Minibinder against methylthioribulose-1-phosphate dehydratase: what each mutation does at the interface

The target is bacterial methylthioribulose-1-phosphate dehydratase, an enzyme of the methionine salvage pathway; the chain used here may be one domain of it. The binder is an 81-residue minibinder with three helices joined by loops. Every structure and every verdict on binding below is computed, not measured in an experiment.

Target sequence: MTELEKKIEDAIWVAKELFERGKATGSSANLSFKHDGCIYITGSGTCFGRLTPESFSKVDETGAWEGEKPSKELPLHKIYYEKSENIKAVIHTHSFYSVMYTFLQHSQTKDIVPDHTPYLKMKVGTIGLVPYAAPGSEELFSYFKKAVPYSDAFLLAQHGSVVGGKTIMDAFFGIEELEESCKIAWTLRGNKIL
Starting binder sequence: SEMEEKALEAILSLSDEDLDSVEKNLEERMKKHPGDGSFFSFFSDDDDSSSSSSSGAISYPEFFELVREVKEKRKEEKQQQ

Co-folded model of the target and the binder:
Amino acid sequence: MTELEKKIEDAIWVAKELFERGKATGSSANLSFKHDGCIYITGSGTCFGRLTPESFSKVDETGAWEGEKPSKELPLHKIYYEKSENIKAVIHTHSFYSVMYTFLQHSQTKDIVPDHTPYLKMKVGTIGLVPYAAPGSEELFSYFKKAVPYSDAFLLAQHGSVVGGKTIMDAFFGIEELEESCKIAWTLRGNKIL
Amino acid sequence: SEMEEKALEAILSLSDEDLDSVEKNLEERMKKHPGDGSFFSFFSDDDDSSSSSSSGAISYPEFFELVREVKEKRKEEKQQQ
Repeated sequence: MTELEKKIEDAIWVAKELFERGKATGSSANLSFKHDGCIYITGSGTCFGRLTPESFSKVDETGAWEGEKPSKELPLHKIYYEKSENIKAVIHTHSFYSVMYTFLQHSQTKDIVPDHTPYLKMKVGTIGLVPYAAPGSEELFSYFKKAVPYSDAFLLAQHGSVVGGKTIMDAFFGIEELEESCKIAWTLRGNKIL
Repeated sequence: SEMEEKALEAILSLSDEDLDSVEKNLEERMKKHPGDGSFFSFFSDDDDSSSSSSSGAISYPEFFELVREVKEKRKEEKQQQ
């Protein structure tokens, strides 16, 4: 099995697990990984529960692509990859508690998810809040670009989450930890902590 | 619906202050982006969908109504105490 074939296999598995766990409904999520200077990203209109190797778009450094038409949110992935050469995979989902948490008031935007457990910080780091803009818009990409230097992963207000990693598996572990941490934070805000 | 029940459960635990924040952000979102019909959806990643709620989705107006109903019920309960 080639390195590319293994990365595709892992990406398909991750997408299926996110779909089966209710974190990536319909065709709204997208993920990508880097290989030999290209970005492999899920195609527009694809469903995480039904990915095949043919579901991916291969995007080169010029922005030219082969295969499926890339997700319209490709610019989020490209901006994230510019943050660090160590980032080799990016996952974007619209999971429930990640979105719900963005509706609350936050006094700062660079690390908005509290450390109720140590695991979010250990696996991911700080969680930035990106202001709302229409999904797929230039305004969203501009806001994201401004936020990227100041946090390790991101909640897009009233939209979803974006988590990178050194591998697709690390990005998966991170985005699941983020959703669970948002659920804990949401739940504990409504209850007095003893 | 299943998503409507999940959304209701999530907001029932909020403080009055946090519930006010959710309401305000929903109202601002609906005013600023009136074409957004779904909060969580099975539809494509094309965000200009005009479809109403399905079994796996709740609309922003529906979620806003849930928030308003919870606030009204809390107001009634405080008047009874």

The site on the target is largely greasy and aromatic. F96, V99, M100 and F103 lie on helical segments, as does W186, and together they offer a broad nonpolar surface. Around it sit more polar features: R189 carries a positive charge, while Y132 and Q158, both in loops, can hydrogen-bond.

The starting binder meets this surface with all three helices and a long loop. In helix 1, M3, K6 and A10 pack on the target's F96, and A10 also reaches W186. In helix 2, D18 forms a salt bridge with R189, V22, N25 and L26 cover F103, and R29 bonds with Y132 and Q158. The loop brings F39 and F40 to the F96/V99/M100 area, and helix 3 adds Y60 and F63. This design is the first parent; each candidate is compared with the parent of the moment.

The first candidate carries F39->Q. F39 sits in the long loop and packs on the target's V99, M100 and F103, so the mutation swaps an aromatic ring for a polar amide. All told, the F39->Q variant is predicted to bind the target about as well as the parent, which stays in place. Q39 has no steady contact with the target, and the whole binder shifts. The shift may make up for the lost ring, though the contacts do not show how.

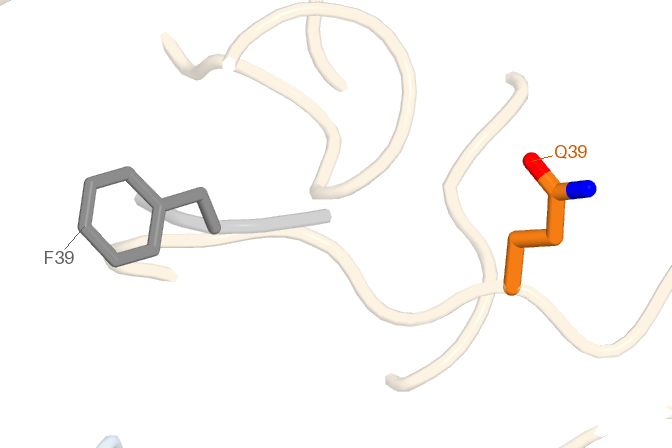
Close-up of F39->Q, with the old side chain in gray and the new one in orange, and the old binder laid onto the new pose; no target residue is close enough to be drawn. Dashes in these pictures mark polar contacts in a single prediction; a bond that most other predictions lack is treated as absent in the text.

The next candidate combines A10->E/S21->A/R29->K/F43->I. A10, in helix 1, packs on F96 and W186 of the target and makes a backbone hydrogen bond to W186. S21, in helix 2, only grazes F103 and Q105. R29, further along that helix, packs on Y132 and Q158 and hydrogen-bonds to both, while F43, in the loop, has no steady contact. Here's the takeaway for A10->E/S21->A/R29->K/F43->I: predicted binding deteriorates badly, and the parent is kept. The model gives no reliable placement for this variant, so new contacts cannot be read. A charged glutamate beside F96 and W186 is a likely problem, but the four mutations are not separated.

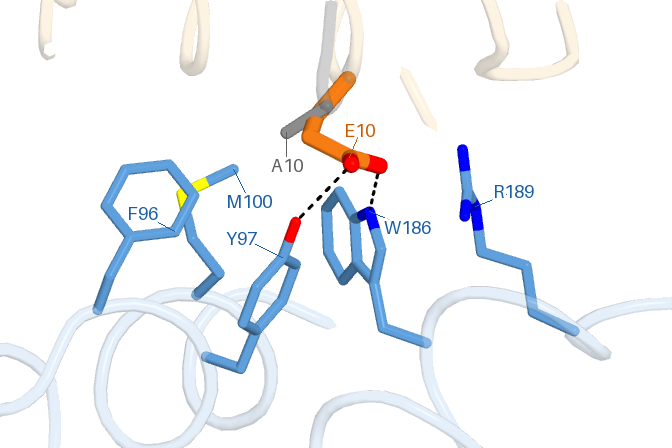
Close-up of A10->E in the binder, with target residues F96, Y97, M100, W186 and R189.

Another candidate carries L14->V/L26->W/F40->L/Y60->F. L14, in the loop after helix 1, packs on the target's W186, and L26, in helix 2, packs on F103. F40, in the long loop, touches S95, F96 and V99. Y60, in helix 3, packs on F103 and hydrogen-bonds to the backbone of Q158. In the L14->V/L26->W/F40->L/Y60->F variant, the predicted bond with the target is weaker than in the parent, which remains unchanged. Again the binder's position is too uncertain to list contacts. Phenylalanine lacks the hydroxyl of Y60 and cannot replace its hydrogen bond, which may contribute; the share of each mutation is unknown.

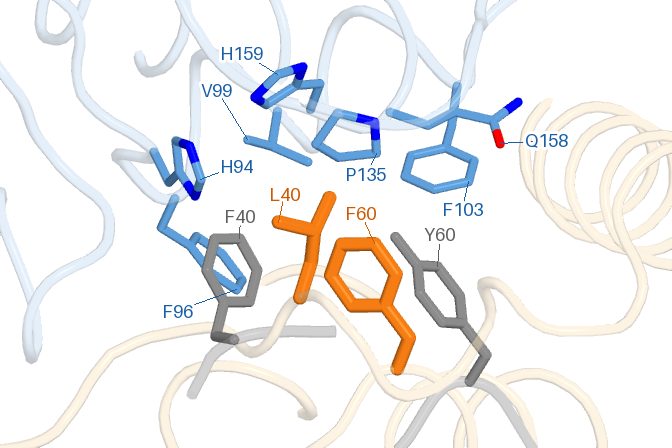
Close-up of Y60->F and F40->L in the binder, with target residues H94, F96, V99, F103, P135, Q158 and H159.

The S21->A/S38->I/F40->M/G56->N candidate touches helix 2 and the loops. S21 lies lightly against the target's F103 and Q105, and F40 packs on S95, F96 and V99. S38 and G56 have no steady contact with the target. The modelled interface with the target after S21->A/S38->I/F40->M/G56->N is plausibly more stable, and this variant becomes the parent. M40 keeps F96 and V99 but gives up S95, A21 still makes only light contact, and I38 and N56 touch nothing steadily. These contacts do not explain the gain, and it cannot be assigned to any one of the four.

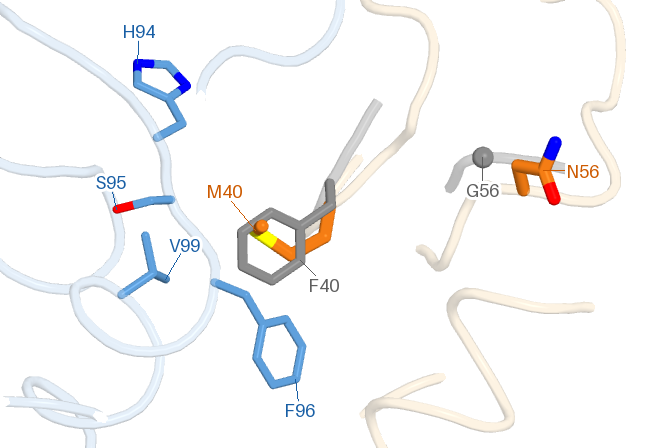
Close-up of F40->M and G56->N in the binder, with target residues H94, S95, F96 and V99.

L26->K tests one position in the middle of helix 2. L26 packs on the target's F103, a greasy side chain against an aromatic one. L26->K appears to impair binding to the target, by a wide margin in the prediction, so the parent is retained. K26 has no steady contact, and the binder shifts. S13 gains a hydrogen bond to W186 and Y60 packs on F103 and Q158, while R29 loses its packing on Q158 and F39 its packing on V99 and M100. The likely reason is that a charged lysine is a poor substitute for leucine beside F103.

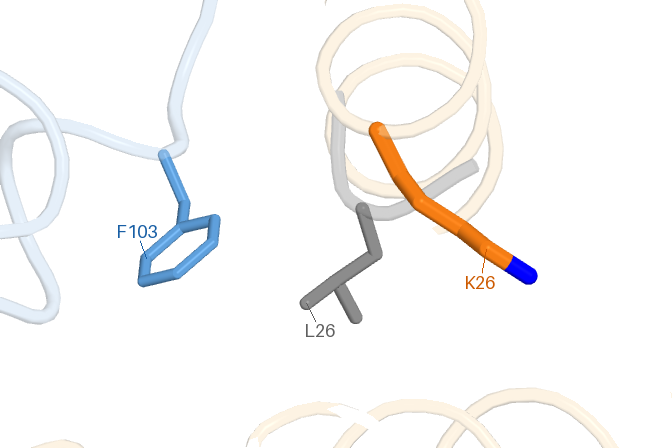
Close-up of L26->K in the binder, with target residue F103.

S13->I sits at the end of helix 1. S13 barely meets the target's W186 and G190. Here S13->I raises predicted binding, and the mutation is carried into the new parent. I13 now packs on W186, T187 and G190. The larger, nonpolar side chain probably fills space that serine leaves open, and since this is a single mutation, the predicted gain belongs to it.

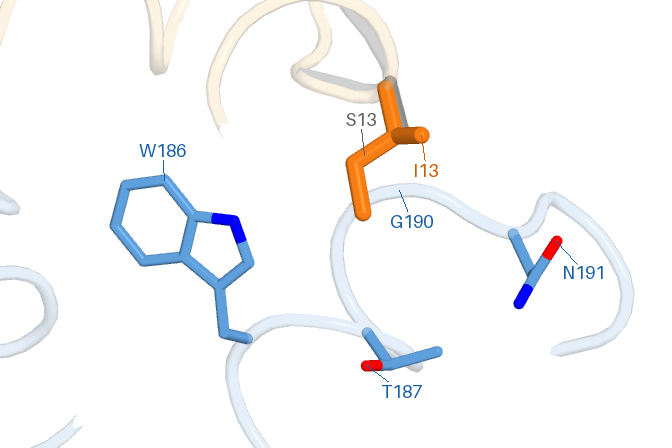
Close-up of S13->I in the binder, with target residues W186, T187, G190 and N191.

The next candidate combines M30->L/K31->R/F42->L. M30 and K31, in helix 2, have no steady contact with the target. F42, in the long loop, packs on T25 and makes backbone hydrogen bonds to T25 and G26. All told, the M30->L/K31->R/F42->L variant is predicted to bind the target about equally well, and the parent does not change. L42 loses all of F42's contacts, and S41 loses its backbone hydrogen bond to T25, while F63 gains packing on F103. That new nonpolar contact may offset some of the loss in the loop.

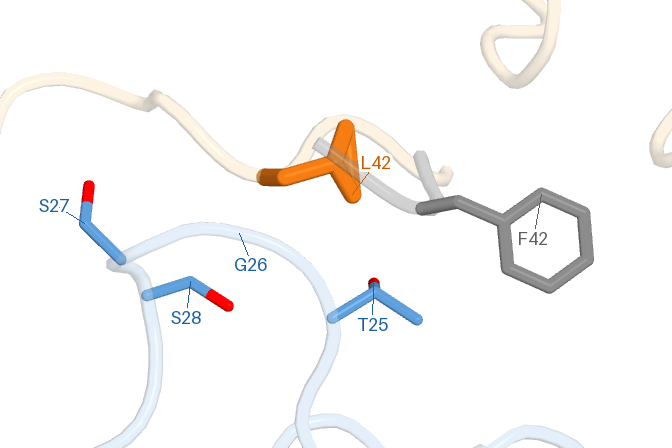
Close-up of F42->L in the binder, with the old binder laid onto the new pose and target residues T25, G26, S27 and S28.

In A10->E/L26->K/R29->H, all three mutated residues face the target. A10 packs on F96 and W186, with its backbone hydrogen bond to W186; L26 packs on F103; R29 packs on and hydrogen-bonds to Y132 and Q158. Here's the takeaway for A10->E/L26->K/R29->H: predicted binding deteriorates sharply, and the parent is not replaced. No trustworthy pose emerges to show the new contacts. L26->K is strongly unfavorable on its own in the earlier parent, so the charge it places near F103 probably contributes here, while the effects of the other two stay unresolved.

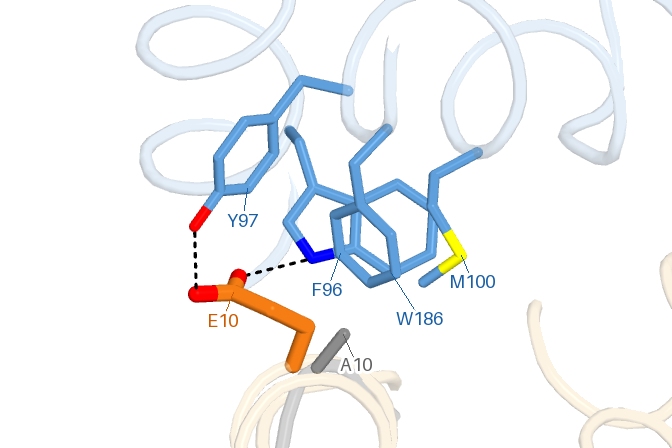
Close-up of A10->E in the binder, with target residues F96, Y97, M100 and W186.

D18->E keeps the negative charge at the start of helix 2. D18 packs on the target's L104 and forms a salt bridge with R189. In the D18->E variant, the predicted bond with the target is far weaker than in the parent, which is kept. E18 still forms the salt bridge and packs on R189, but contact with L104 is gone, the binder shifts, and S41 loses its backbone hydrogen bond to T25. Glutamate's extra length may be what upsets the fit, since the charge itself is unchanged.

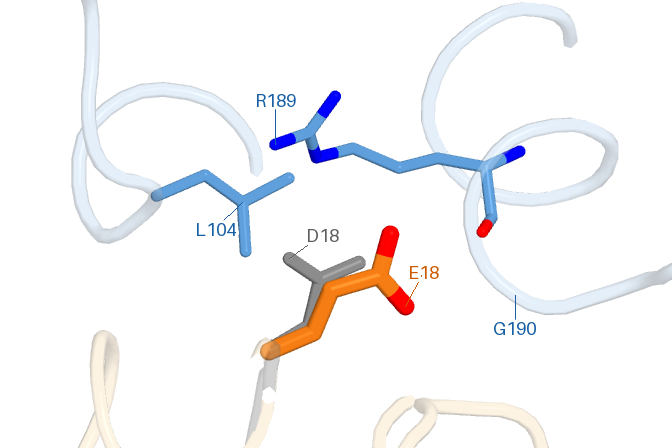
Close-up of D18->E in the binder, with target residues L104, R189 and G190.

A7->V/E69->Q/R74->Q joins one mutation in helix 1 to two in helix 3. A7 barely reaches the target's F96, and E69 and R74 have no steady contact. The modelled interface with the target after A7->V/E69->Q/R74->Q is plausibly more stable, and all three mutations enter the parent. V7 packs on F96, whereas Q69 and Q74 still touch nothing steadily. The binder shifts: A21 now packs on L104 and Q105 and N25 on Q158, while I13 loses W186, R29 loses its hydrogen bond to Y132, and F39 loses M100. Valine's added nonpolar bulk against F96 is a plausible help, but it is not tested apart from the other two.

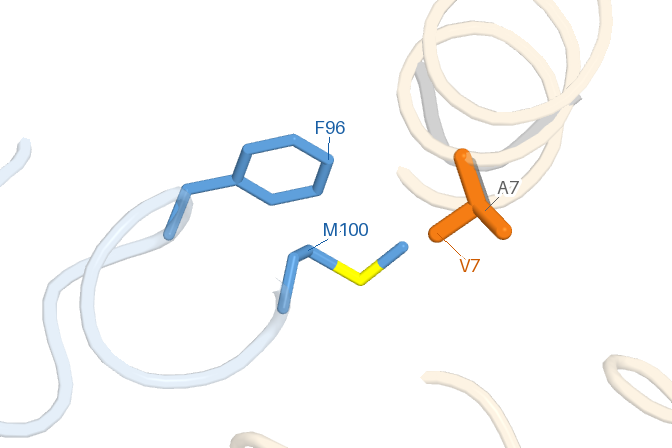
Close-up of A7->V in the binder, with target residues F96 and M100.

R29->L removes a positive charge from helix 2. In the current parent, R29 packs on the target's Y132 and Q158 and hydrogen-bonds to Q158. R29->L appears to have no real effect on predicted binding to the target, and the parent keeps its arginine. L29 still packs on Y132 and Q158 and adds F103, while N25 loses Q158. The nonpolar contact with F103 may compensate for the missing hydrogen bond.

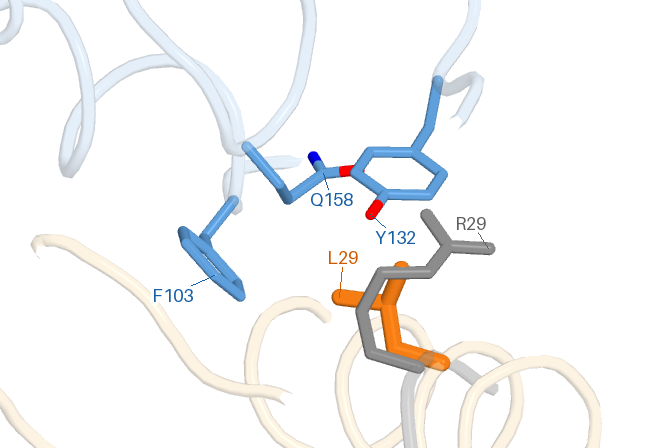
Close-up of R29->L in the binder, with target residues F103, Y132 and Q158.

I13->S/A21->S/I38->S puts serine at three contact positions. I13 packs on the target's T187 and G190, A21 on L104 and Q105, and I38, in the loop, on V99 and F103. Here I13->S/A21->S/I38->S lowers predicted binding, and the parent stands. S13 only brushes G190, S21 keeps its contacts, and S38 loses the target. The binder shifts, with R29 regaining its hydrogen bond to Y132, F39 packing on M100 and F103, and N25 losing Q158. Less nonpolar contact at positions 13 and 38 is a likely cause, though the three mutations come together.

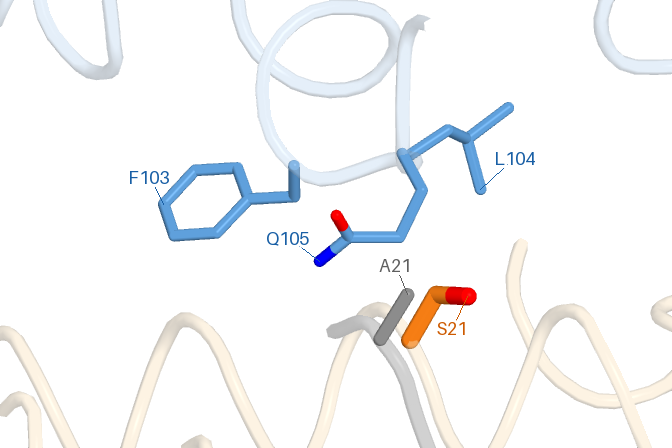
Close-up of A21->S in the binder, with target residues F103, L104 and Q105.

N56->D adds a negative charge in the loop before helix 3. N56 has no steady contact with the target. All told, the N56->D variant is predicted to bind the target much as the parent does, and the parent keeps N56. D56 makes no steady contact either, which fits the lack of a clear effect.

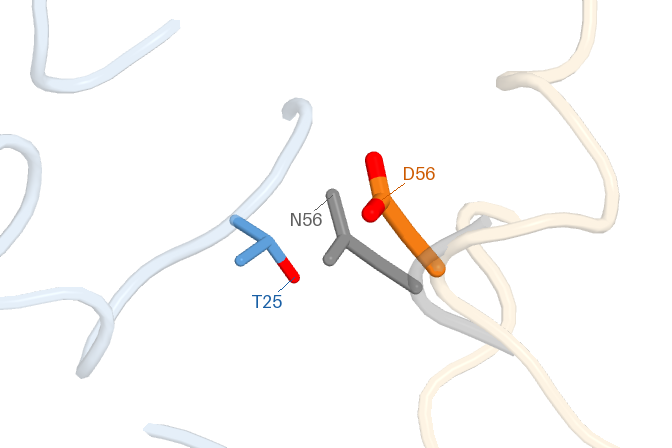
Close-up of N56->D in the binder, with target residue T25.

I11->F enlarges a side chain in helix 1. I11 lightly touches the target's M100 and W186. Here's the takeaway for I11->F: predicted binding holds roughly steady, and the parent is unchanged. F11 packs on M100 and W186, and the binder shifts. V7 gains M100, I13 gains W186 and L14 gains L104, but A21 loses L104 and N25 loses both F103 and Q158. The larger aromatic ring probably gains contact locally at the expense of helix 2.

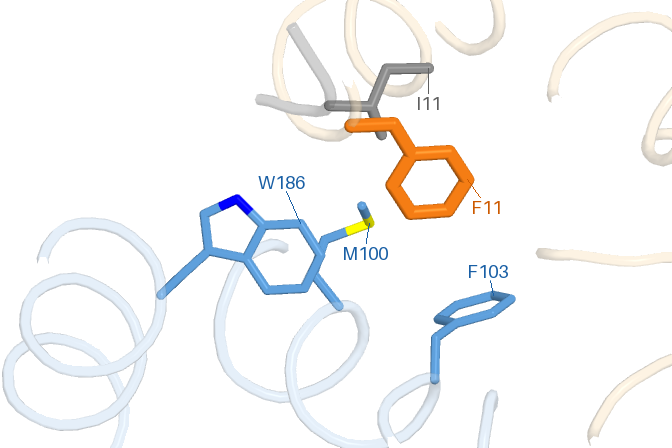
Close-up of I11->F in the binder, with target residues M100, F103 and W186.

A10->P/D18->Q/F42->L changes both helices and the loop. A10 packs on the target's F96 and W186 with a backbone hydrogen bond to W186, D18 packs on L104 and forms the salt bridge with R189, and F42 now packs on P135. In the A10->P/D18->Q/F42->L variant, the predicted bond with the target is far weaker than in the parent, which is kept. The model does not place the binder dependably. Glutamine has no charge to pair with R189, which likely matters, but the three effects cannot be separated.

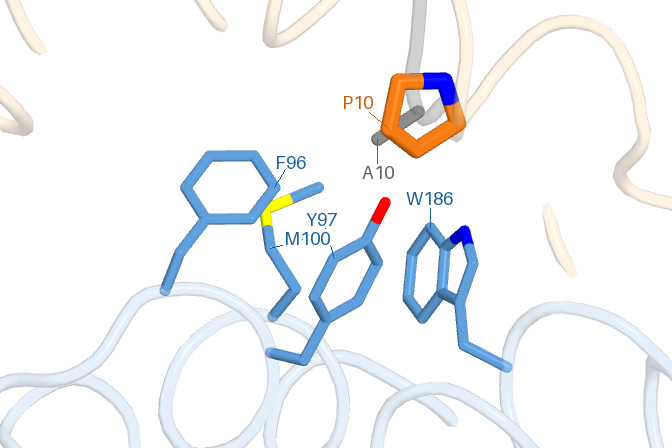
Close-up of A10->P in the binder, with target residues F96, Y97, M100 and W186.

The overall best design is therefore the parent that carries S21->A/S38->I/F40->M/G56->N, S13->I and A7->V/E69->Q/R74->Q. Its binding is predicted to be far stronger than that of the starting design.

Final binder sequence: SEMEEKVLEAILILSDEDLDAVEKNLEERMKKHPGDGIFMSFFSDDDDSSSSSSSNAISYPEFFELVRQVKEKQKEEKQQQ

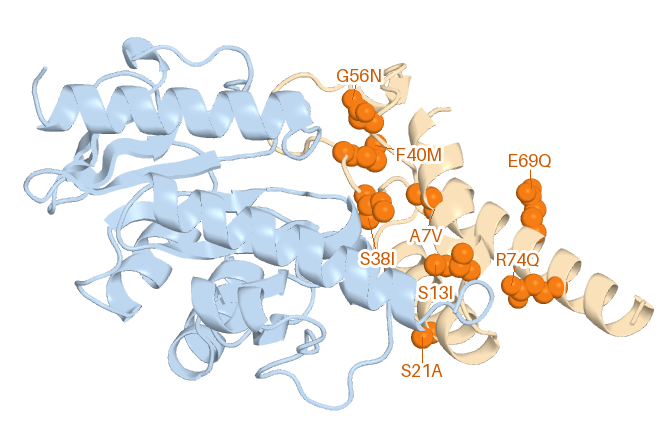
The whole final complex, with the target in pale blue, the binder in pale orange, and the side chains that differ from the start shown as orange spheres.

What the predictions favor for this target is a mostly nonpolar face with a few well-placed polar contacts. In helix 1, M3, K6, V7 and A10 cover F96, and I13 packs on T187 and G190. A nonpolar side chain at 13 has the clearest support, because S13->I helps by itself. Valine at 7 looks useful, but its evidence is shared with two distant mutations. Position 10 is best left as alanine: glutamate and proline there appear only in variants that do far worse, always alongside other mutations.

In helix 2, position 26 calls for a nonpolar side chain against F103. Lysine is strongly unfavorable there even alone, and tryptophan is untested on its own. Position 18 calls for aspartate specifically, since glutamate does far worse despite keeping the salt bridge with R189. Position 29 is more forgiving, as leucine does about as well as arginine.

In the long loop, I38 packs on V99 and F103 in the final design, but its value is never isolated. Position 39 tolerates glutamine in the starting design, and leucine at 42 is tolerated in one combination, so neither phenylalanine looks essential by itself. The predictions advise against charge facing F103, against a longer acid at 18, and against judging a mutation by its new contacts alone: I11->F gains packing without a predicted gain in binding.